# Interface edits in a nanobody designed against NEDD8

The target was the ubiquitin-like protein NEDD8 from leotiomyceta.

Target sequence: MLIKVRTLTGKEIELDIESDYKVSQIKEKVEEKEGIPPVQQRLIYGGKQMVDDKTASEYQLEGGATLHLVLALRGGC

Starting nanobody (numbered sequentially along the chain): QVQLQESGGGLVQAGGSLRLSCAASGSSFRILYMGWYRQAPGKQRELVAAIFLDGFIAYANSVKGRFTISRDNAANTVYLQMNSLKPEDTAVYYCNVDVSTRSRKIEEYWGQGTQVTVSS

A model of the two together, with the target as the first chain:
């Protein structure tokens, strides 16, 4: 299925994923396109911060879904 | 470089309202994202509400319809209006921002946290 990841600057990247992909695998696909290490990625969908061990199907992702990428750069925590 | 000042927390009875504020200050920056997270004792931090530079707004399902996030770009301030508060909303609330600096670097900042306690 094709999904979009929208970055903080408004850029949308398109990913082809499977419903059994873990969120960690989605973050690796983002790294391949944007160069951002998965540990620095926070993905938001459906009002939730997505958890690495959960799958795309657990968040009910469907083709055309848009995830929002926020950077977790470990400042101030 | 950037400092966050949270305010507006406190003790309130169930059904009451509070308004949280998070003011960002510092040298030259542009706010790309502002969010509110909360953490109750013994639980993991969770997203409450977020507002993005492009105007997209996200709410946790548990607060949708009761909480409203807004921003004042001139004041570099984000607000969280919390209505119809429930004891389950009791937590420390944290402001989180991603900013773009003059050098085009993205930096993340967290506020110190503000306690919200909702009594029954």
């Amino acid at each position: 299925m094709l999904i979009k990841v929208r970055t903080l600057t408004g850029k949308e990247i398109e990913l082809d994923i499977e419903s059994d992909y873990k969120v960690s695998q989605i973050k690796e696909k983002v790294e391949e396109k944007e160069g951002i290490p998965p540990v620095q990625q926070r993905l938001i969908y459906g009002g939730k911060q997505m958890v690495d061990d959960k799958t795309a199907s657990e968040y009910q992702l469907e083709g055309g879904a848009t995830l929002h990428l926020v950077l977790a750069l470990r400042g101030g925590c | 470089q950037v400092q966050l000042q949270e305010s507006g927390g406190g003790l309130v009875q169930a059904g009451g309202s509070l308004r949280l504020s998070c003011a960002a200050s510092g040298s030259s920056f542009r706010i790309l994202y502002m969010g509110w997270y909360r953490q109750a004792p013994g639980k993991q931090r969770e997203l409450v509400a977020a507002i993005f530079l492009d105007g997209f707004i996200a709410y946790a399902n548990s607060v949708k319809g009761r909480f409203t996030i807004s921003r004042d770009n001139a004041a570099n301030t984000v607000y969280l209006q919390m209505n119809s508060l429930k004891p389950e909303d009791t937590a420390v609330y944290y402001c989180n921002v991603d900013v773009s600096t003059r050098s085009r670097k993205i930096e993340e900042y967290w506020g110190q946290g503000t306690q919200v306690t909702v009594s029954s």

All structures and effects on binding were computed from predicted models of the interface, not measured.

## 1. Positions 32 and 107

Changing leucine 32 to arginine and glutamate 107 to glycine was predicted to be very harmful. In the starting design, which remained the baseline, Leu32 in CDR1 rested against target Leu8, while Glu107 in CDR3 had no consistent partner. The variant could not be placed reliably, perhaps because a charged side chain suited Leu8 poorly.

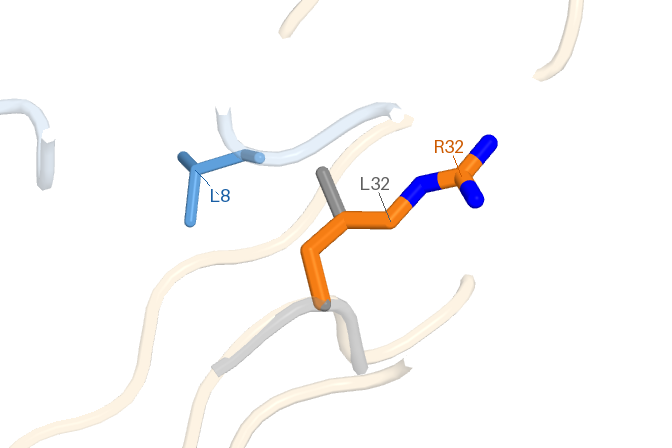
Leucine 32 to arginine near target Leu8, overlaid on the earlier pose, with the old side chain gray, the new one orange and target residues blue. Throughout, dashed lines are the polar contacts of just the one model drawn; the text counts only contacts that most of the models share.

## 2. Positions 52, 56 and 106

Phenylalanine 52, phenylalanine 56 and isoleucine 106 each became tyrosine, and predicted affinity decreased sharply. Phe52 in CDR2 had covered target Leu8, His68 and Val70, Phe56 had met His68, and Ile106 in CDR3 had touched Leu8, Leu71 and Leu73. No dependable pose emerged; these mostly nonpolar sites may not have accommodated the added hydroxyls and bulk.

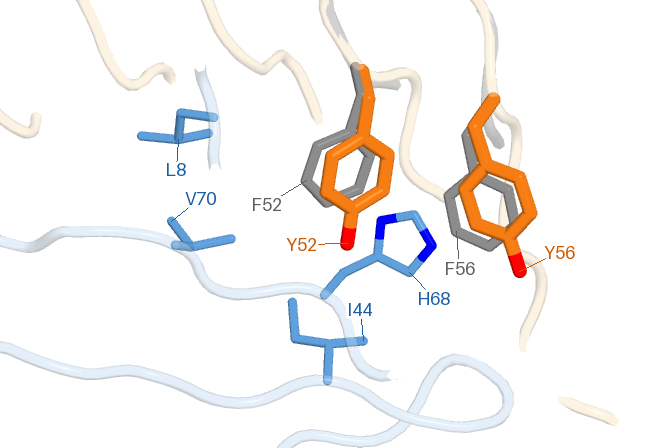
Phenylalanines 52 and 56 to tyrosine, with target Leu8, Ile44, His68 and Val70.

## 3. Positions 98 and 107

The variant with aspartate 98 to glutamine and glutamate 107 to aspartate was superior by the score and became the baseline. Gln98 in CDR3 retained the aspartate's packing with target Leu8 and Leu71 and its hydrogen bond to the Leu71 backbone. Asp107 grazed target Leu73. Binder Glu108 gained a backbone hydrogen bond to target Arg74 but left Ala72, and binder Asn96 lost its hydrogen bond to target Arg42. A neutral amide may have suited the leucines better than a carboxylate, although neither edit was tested alone.

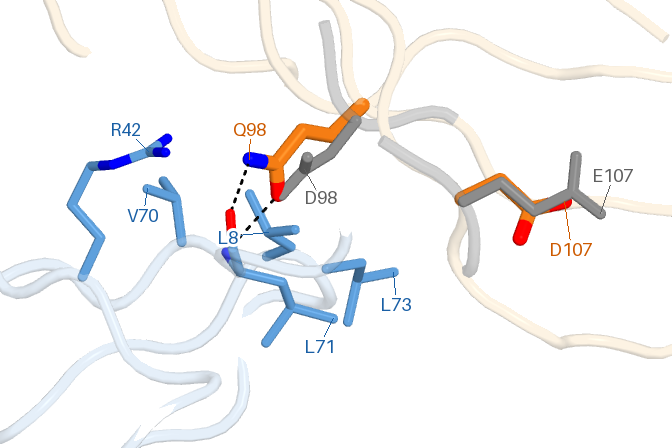
Aspartate 98 to glutamine and glutamate 107 to aspartate, with target Leu8, Leu71 and Leu73.

## 4. Positions 32 and 106

Leucine 32 to isoleucine with isoleucine 106 to valine gave what was expected to be a much weaker binder. Ile32 still met target Leu8, whereas the shorter Val106 lost Leu8 and kept Leu71. Binder Tyr33 also lost target Ile44, and binder Glu108 its hydrogen bonds with target Arg74. Even conservative changes apparently disturbed the fit.

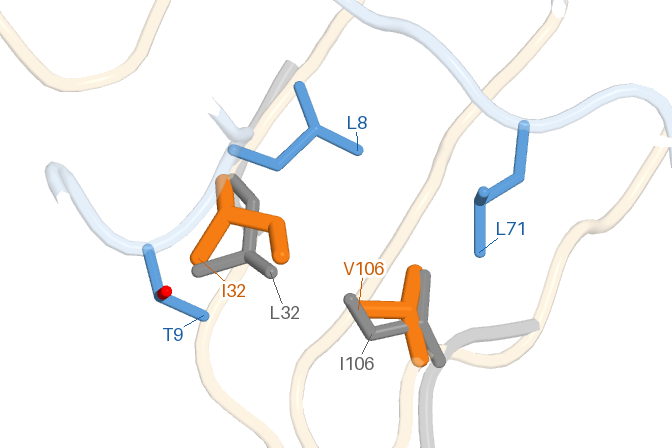
Leucine 32 to isoleucine and isoleucine 106 to valine, with target Leu8, Thr9 and Leu71.

## 5. Positions 32 and 96

Together, leucine 32 to phenylalanine and asparagine 96 to arginine were predicted to destabilize the complex greatly. Leu32 had adjoined target Leu8, and Asn96 in CDR3 had lightly touched target Arg42. The new pose was uncertain, leaving crowding at Leu8 and repulsion between the arginines as possible causes.

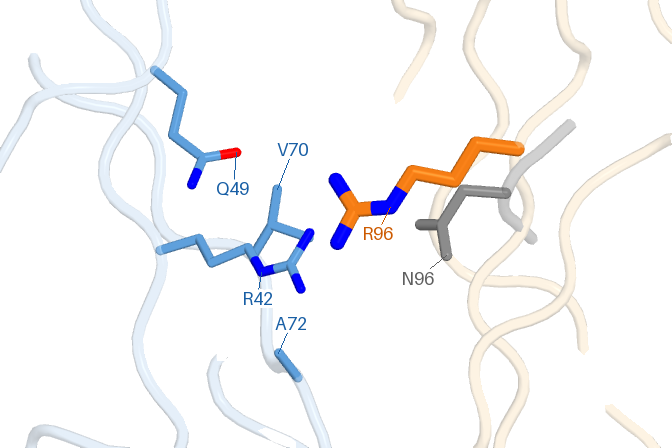
Asparagine 96 to arginine, with target Arg42, Gln49, Val70 and Ala72.

## 6. Positions 33 and 56

Converting tyrosine 33 and phenylalanine 56 to tryptophan made the design far inferior by the score. Tyr33 in CDR1 had spanned the hydrophobic patch of target Leu8, Ile44 and Val70, with Phe56 against target His68. No reliable arrangement was found, possibly because the larger rings did not fit.

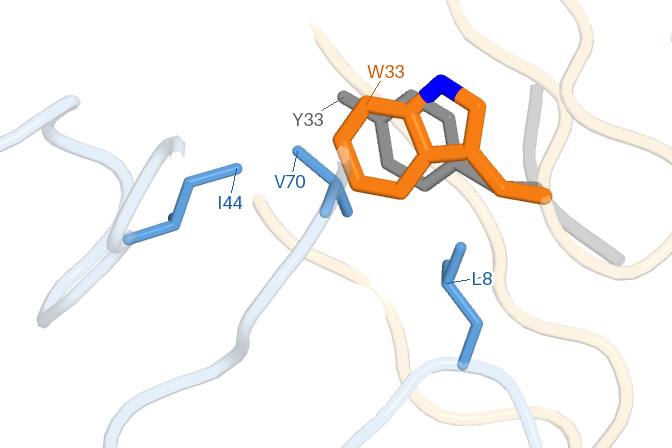
Tyrosine 33 to tryptophan, with target Leu8, Ile44 and Val70.

## 7. Positions 96 and 98

With asparagine 96 to tyrosine and glutamine 98 to glutamate, predicted affinity fell steeply. The edits put a bulky ring where Asn96 had skimmed target Arg42, and a charge where Gln98 had engaged target Leu8 and Leu71. Without a trustworthy pose, their effects could not be separated.

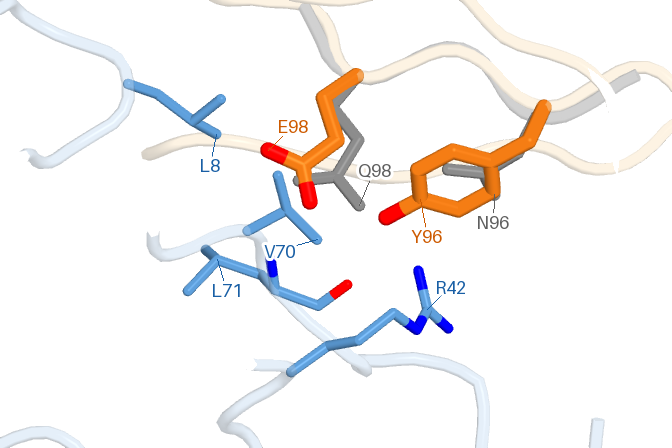
Asparagine 96 to tyrosine and glutamine 98 to glutamate on the earlier pose, with target Leu8, Arg42 and Leu71.

## 8. Positions 32, 98 and 107

Leucine 32 to asparagine, glutamine 98 to glutamate and aspartate 107 to glutamate were jointly predicted to be very harmful. Leu32 and Gln98 had both contacted target Leu8, while Asp107 had only brushed target Leu73. The binding mode became uncertain, plausibly because the surroundings of Leu8 had grown too polar.

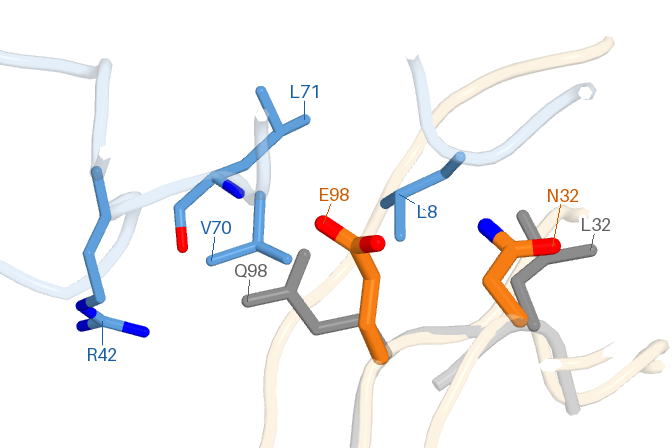
Leucine 32 to asparagine and glutamine 98 to glutamate on the earlier pose, with target Leu8 and Leu71.

## 9. Positions 106 and 108

A much weaker binder was expected from isoleucine 106 to arginine with glutamate 108 to isoleucine. Ile106 had lain against target Leu8 and Leu71. Glu108 in CDR3 had formed a salt bridge with target Arg42 and hydrogen bonds to the Leu73 and Arg74 backbone, which an isoleucine side chain could not supply. No convincing pose remained.

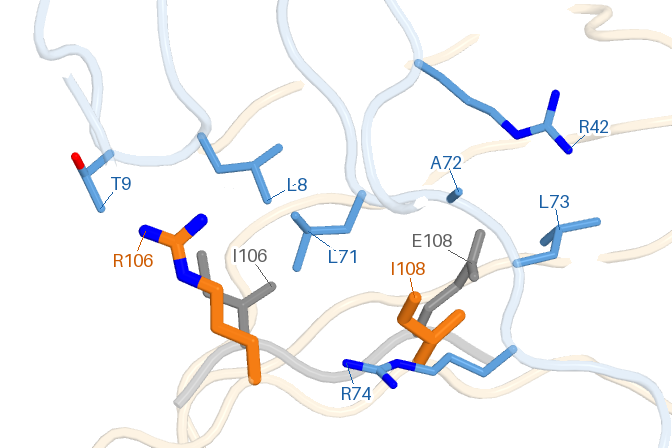
Isoleucine 106 to arginine and glutamate 108 to isoleucine, with target Leu8, Arg42, Leu71, Leu73 and Arg74.

## 10. Position 56

Phenylalanine 56 to glutamate increased predicted affinity and was carried forward. Where the ring had simply leaned on target His68, Glu56 kept that contact, hydrogen-bonded to the histidine and formed a salt bridge with target Arg6. The carboxylate probably complemented this basic, polar edge better. Binder Phe52 exchanged target Leu8 for Ile44, binder Leu53 reached target Thr9, and binder Glu108 lost a backbone hydrogen bond to target Arg74.

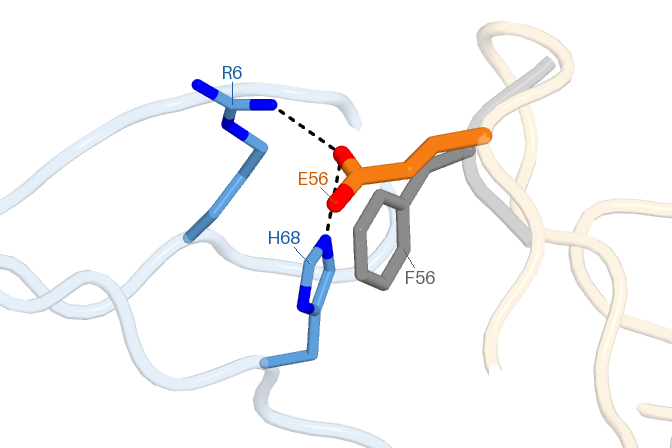
Phenylalanine 56 to glutamate, with target Arg6 and His68.

## 11. Positions 52 and 98

Phenylalanine 52 to tryptophan plus glutamine 98 to proline was far inferior by the score. Phe52 had fitted against target Ile44, His68 and Val70, and Gln98 had hydrogen-bonded to the target Leu71 backbone. The variant had no credible placement; tryptophan may have been too large, and proline could not donate a hydrogen bond.

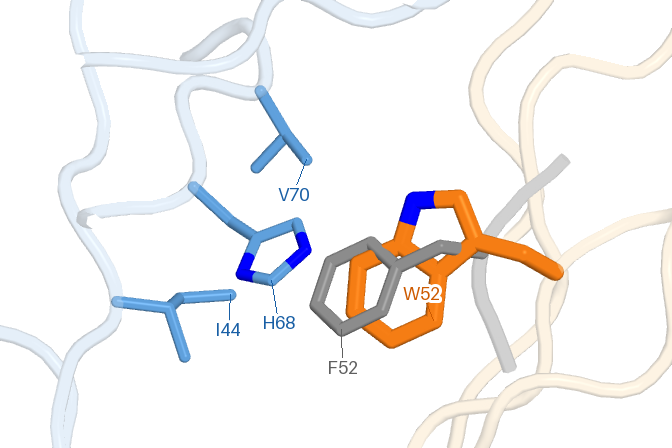
Phenylalanine 52 to tryptophan on the earlier pose, with target Ile44, His68 and Val70.

## 12. Positions 98 and 106

Glutamine 98 to glutamate and isoleucine 106 to glutamine were predicted to destabilize the complex severely. The nanobody adopted a different pose, and both positions left target Leu71. Glu98 hydrogen-bonded to target His68, while Gln106 met target Tyr45 and hydrogen-bonded to the Thr66 backbone. These contacts apparently did not compensate for the original fit.

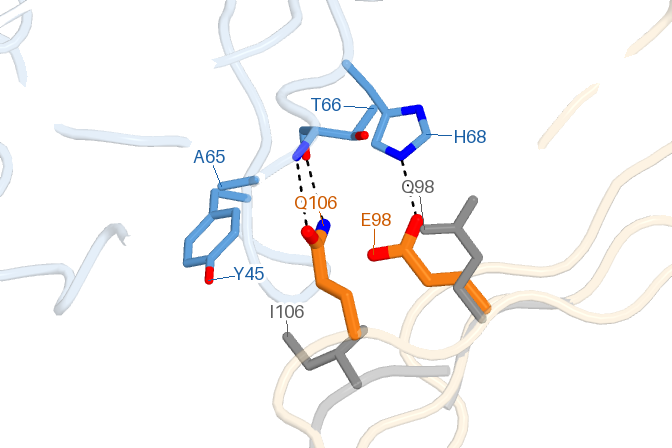
Glutamine 98 to glutamate and isoleucine 106 to glutamine, with the old binder overlaid on the new pose beside target Tyr45, Thr66 and His68.

## 13. Positions 33 and 59

Predicted affinity decreased greatly after tyrosine 33 to isoleucine and tyrosine 59 to phenylalanine, and the pose became unreliable. Tyr33 had covered target Leu8, Ile44 and Val70, whereas Tyr59 in CDR2 had only skirted target Gly46 and Gly47. Losing the broad ring at position 33 seemed the likelier cause.

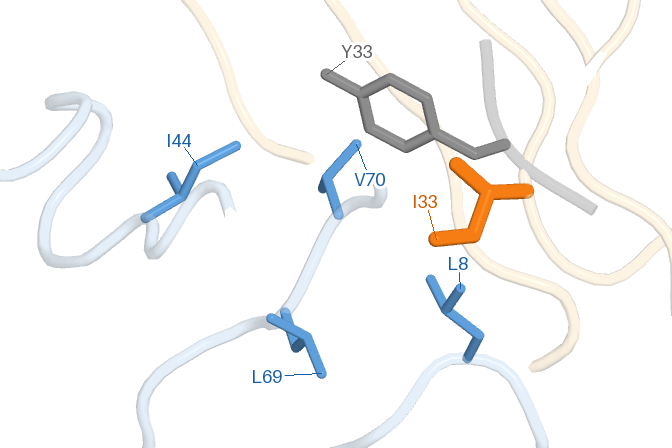
Tyrosine 33 to isoleucine, with target Leu8, Ile44 and Val70.

## 14. Positions 53, 101 and 105

Leucine 53 to isoleucine, threonine 101 to serine and lysine 105 to glycine were together predicted to be helpful, and all entered the baseline. Ile53 in CDR2 touched target Thr9 as the leucine had, and the CDR3 positions 101 and 105 had no persistent partners before or after. The contacts did not explain the gain.

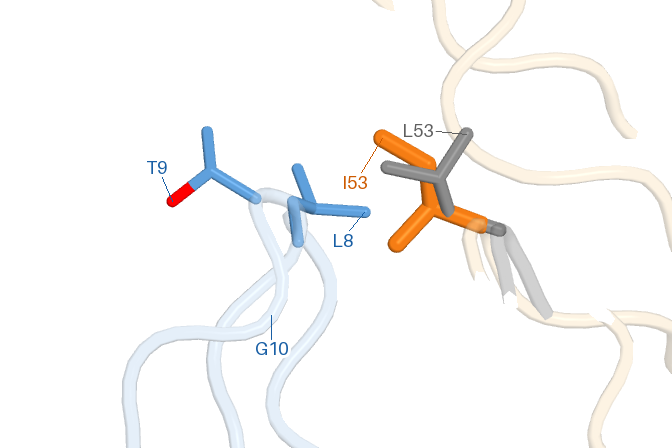
Leucine 53 to isoleucine, with target Leu8, Thr9 and Gly10.

## 15. Position 56

Glutamate 56 to proline was expected to yield a far weaker binder. The salt bridge to target Arg6 and the hydrogen bond to His68 disappeared, leaving marginal contact with the histidine. Binder Phe52 and Ile53 also lost target Ile44 and Thr9, respectively, suggesting that proline both removed polar anchors and distorted CDR2.

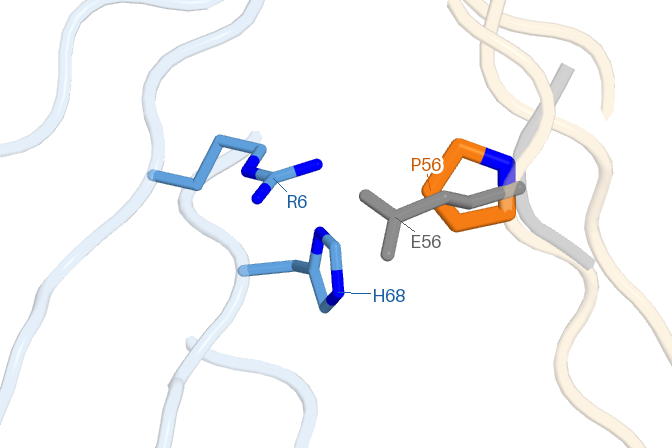
Glutamate 56 to proline, with target Arg6 and His68.

## 16. Position 96

On its own, asparagine 96 to tyrosine was predicted to be very harmful. Although Asn96 had scarcely contacted target Arg42, the variant had no well-defined pose. As with variants 5 and 7, the result suggested little room for a large side chain here.

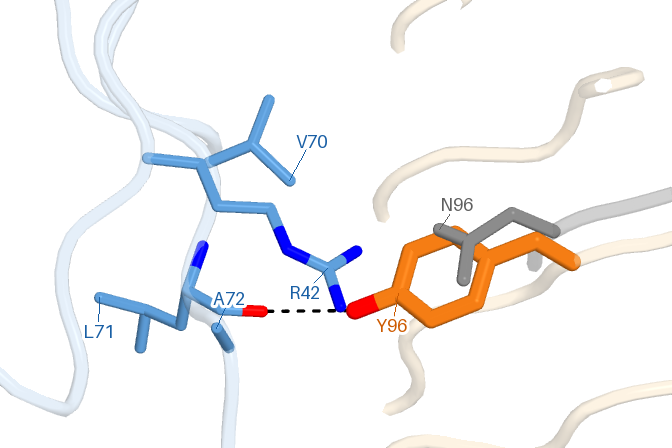
Asparagine 96 to tyrosine, with target Arg42, Val70, Leu71 and Ala72.

## 17. Positions 33 and 108

Tyrosine 33 to tryptophan combined with glutamate 108 to lysine lowered predicted affinity drastically. Tyr33 had occupied the target's hydrophobic patch, and Glu108 had paired with target Arg42 and the Leu73 backbone. Placement was again uncertain; either the larger ring or a positive charge facing Arg42 could have been responsible.

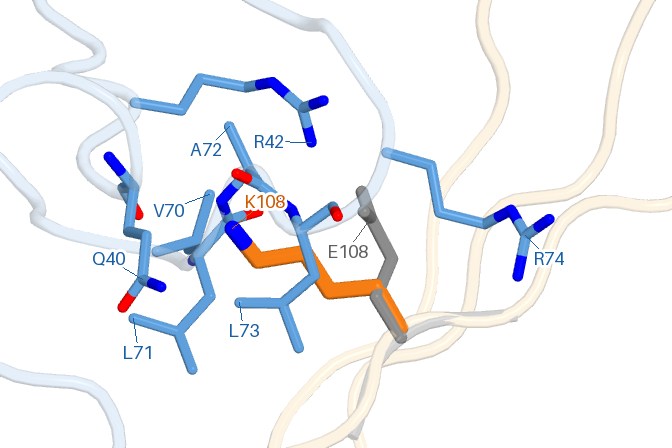
Glutamate 108 to lysine on the earlier pose, with target Arg42, Leu73 and Arg74.

## 18. Positions 98 and 106

Glutamine 98 to glutamate with isoleucine 106 to leucine was far inferior by the score. Both positions retained their contacts with target Leu71, and Glu98 also reached Leu8 and Val70. Binder Tyr37 traded packing for a hydrogen bond with target Arg42, while binder Ile53 and Asp54 gained packing with target Leu8 and Arg6, respectively. However, binder Phe52 lost target Val70, and binder Glu56 its salt bridge to Arg6. These losses, or a charge amid nonpolar residues, may have outweighed the additions.

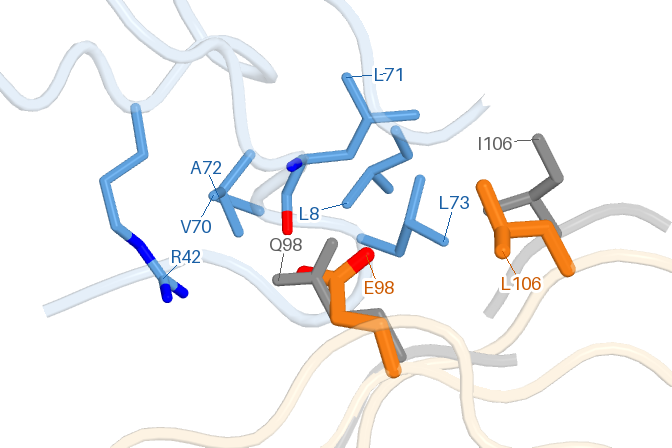
Glutamine 98 to glutamate and isoleucine 106 to leucine, with target Leu8, Val70 and Leu71.

## The final design and the target's preferences

Variant 14, which included the edits of variants 3 and 10, was the best overall. It had a confidently modelled interface and was far superior to the start by the score.

Final sequence: QVQLQESGGGLVQAGGSLRLSCAASGSSFRILYMGWYRQAPGKQRELVAAIFIDGEIAYANSVKGRFTISRDNAANTVYLQMNSLKPEDTAVYYCNVQVSSRSRGIDEYWGQGTQVTVSS

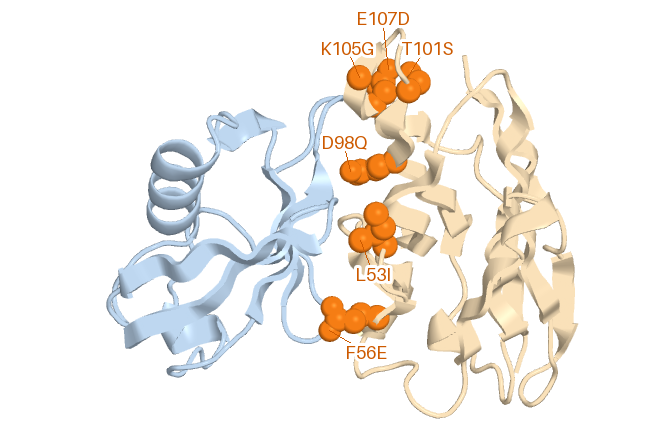
The final complex, with the target pale blue, the binder pale orange and side chains differing from the start as orange spheres.

The predictions favored a nonpolar center with acidic flanks. Binder Leu32, Tyr33, Phe52 and framework Leu47 covered the target patch of Leu8, Ile44 and Val70. Binder Ile106 and a neutral Gln98 met target Leu71, with the glutamine hydrogen-bonding to its backbone. On one flank, binder Asp54 and Glu56 paired with target Arg6, and Glu56 also with His68; this glutamate was the only individually demonstrated improvement. On the other, binder Glu108 held target Arg42 and the Leu73 backbone, with framework Tyr37 also against Arg42.

The predictions disfavored proline at binder position 56 and tyrosine at 96. Less certainly, because the edits came in combinations, they argued against resizing or adding polarity at 32, 33, 52 and 106, placing glutamate at 98, or removing the carboxylate at 108.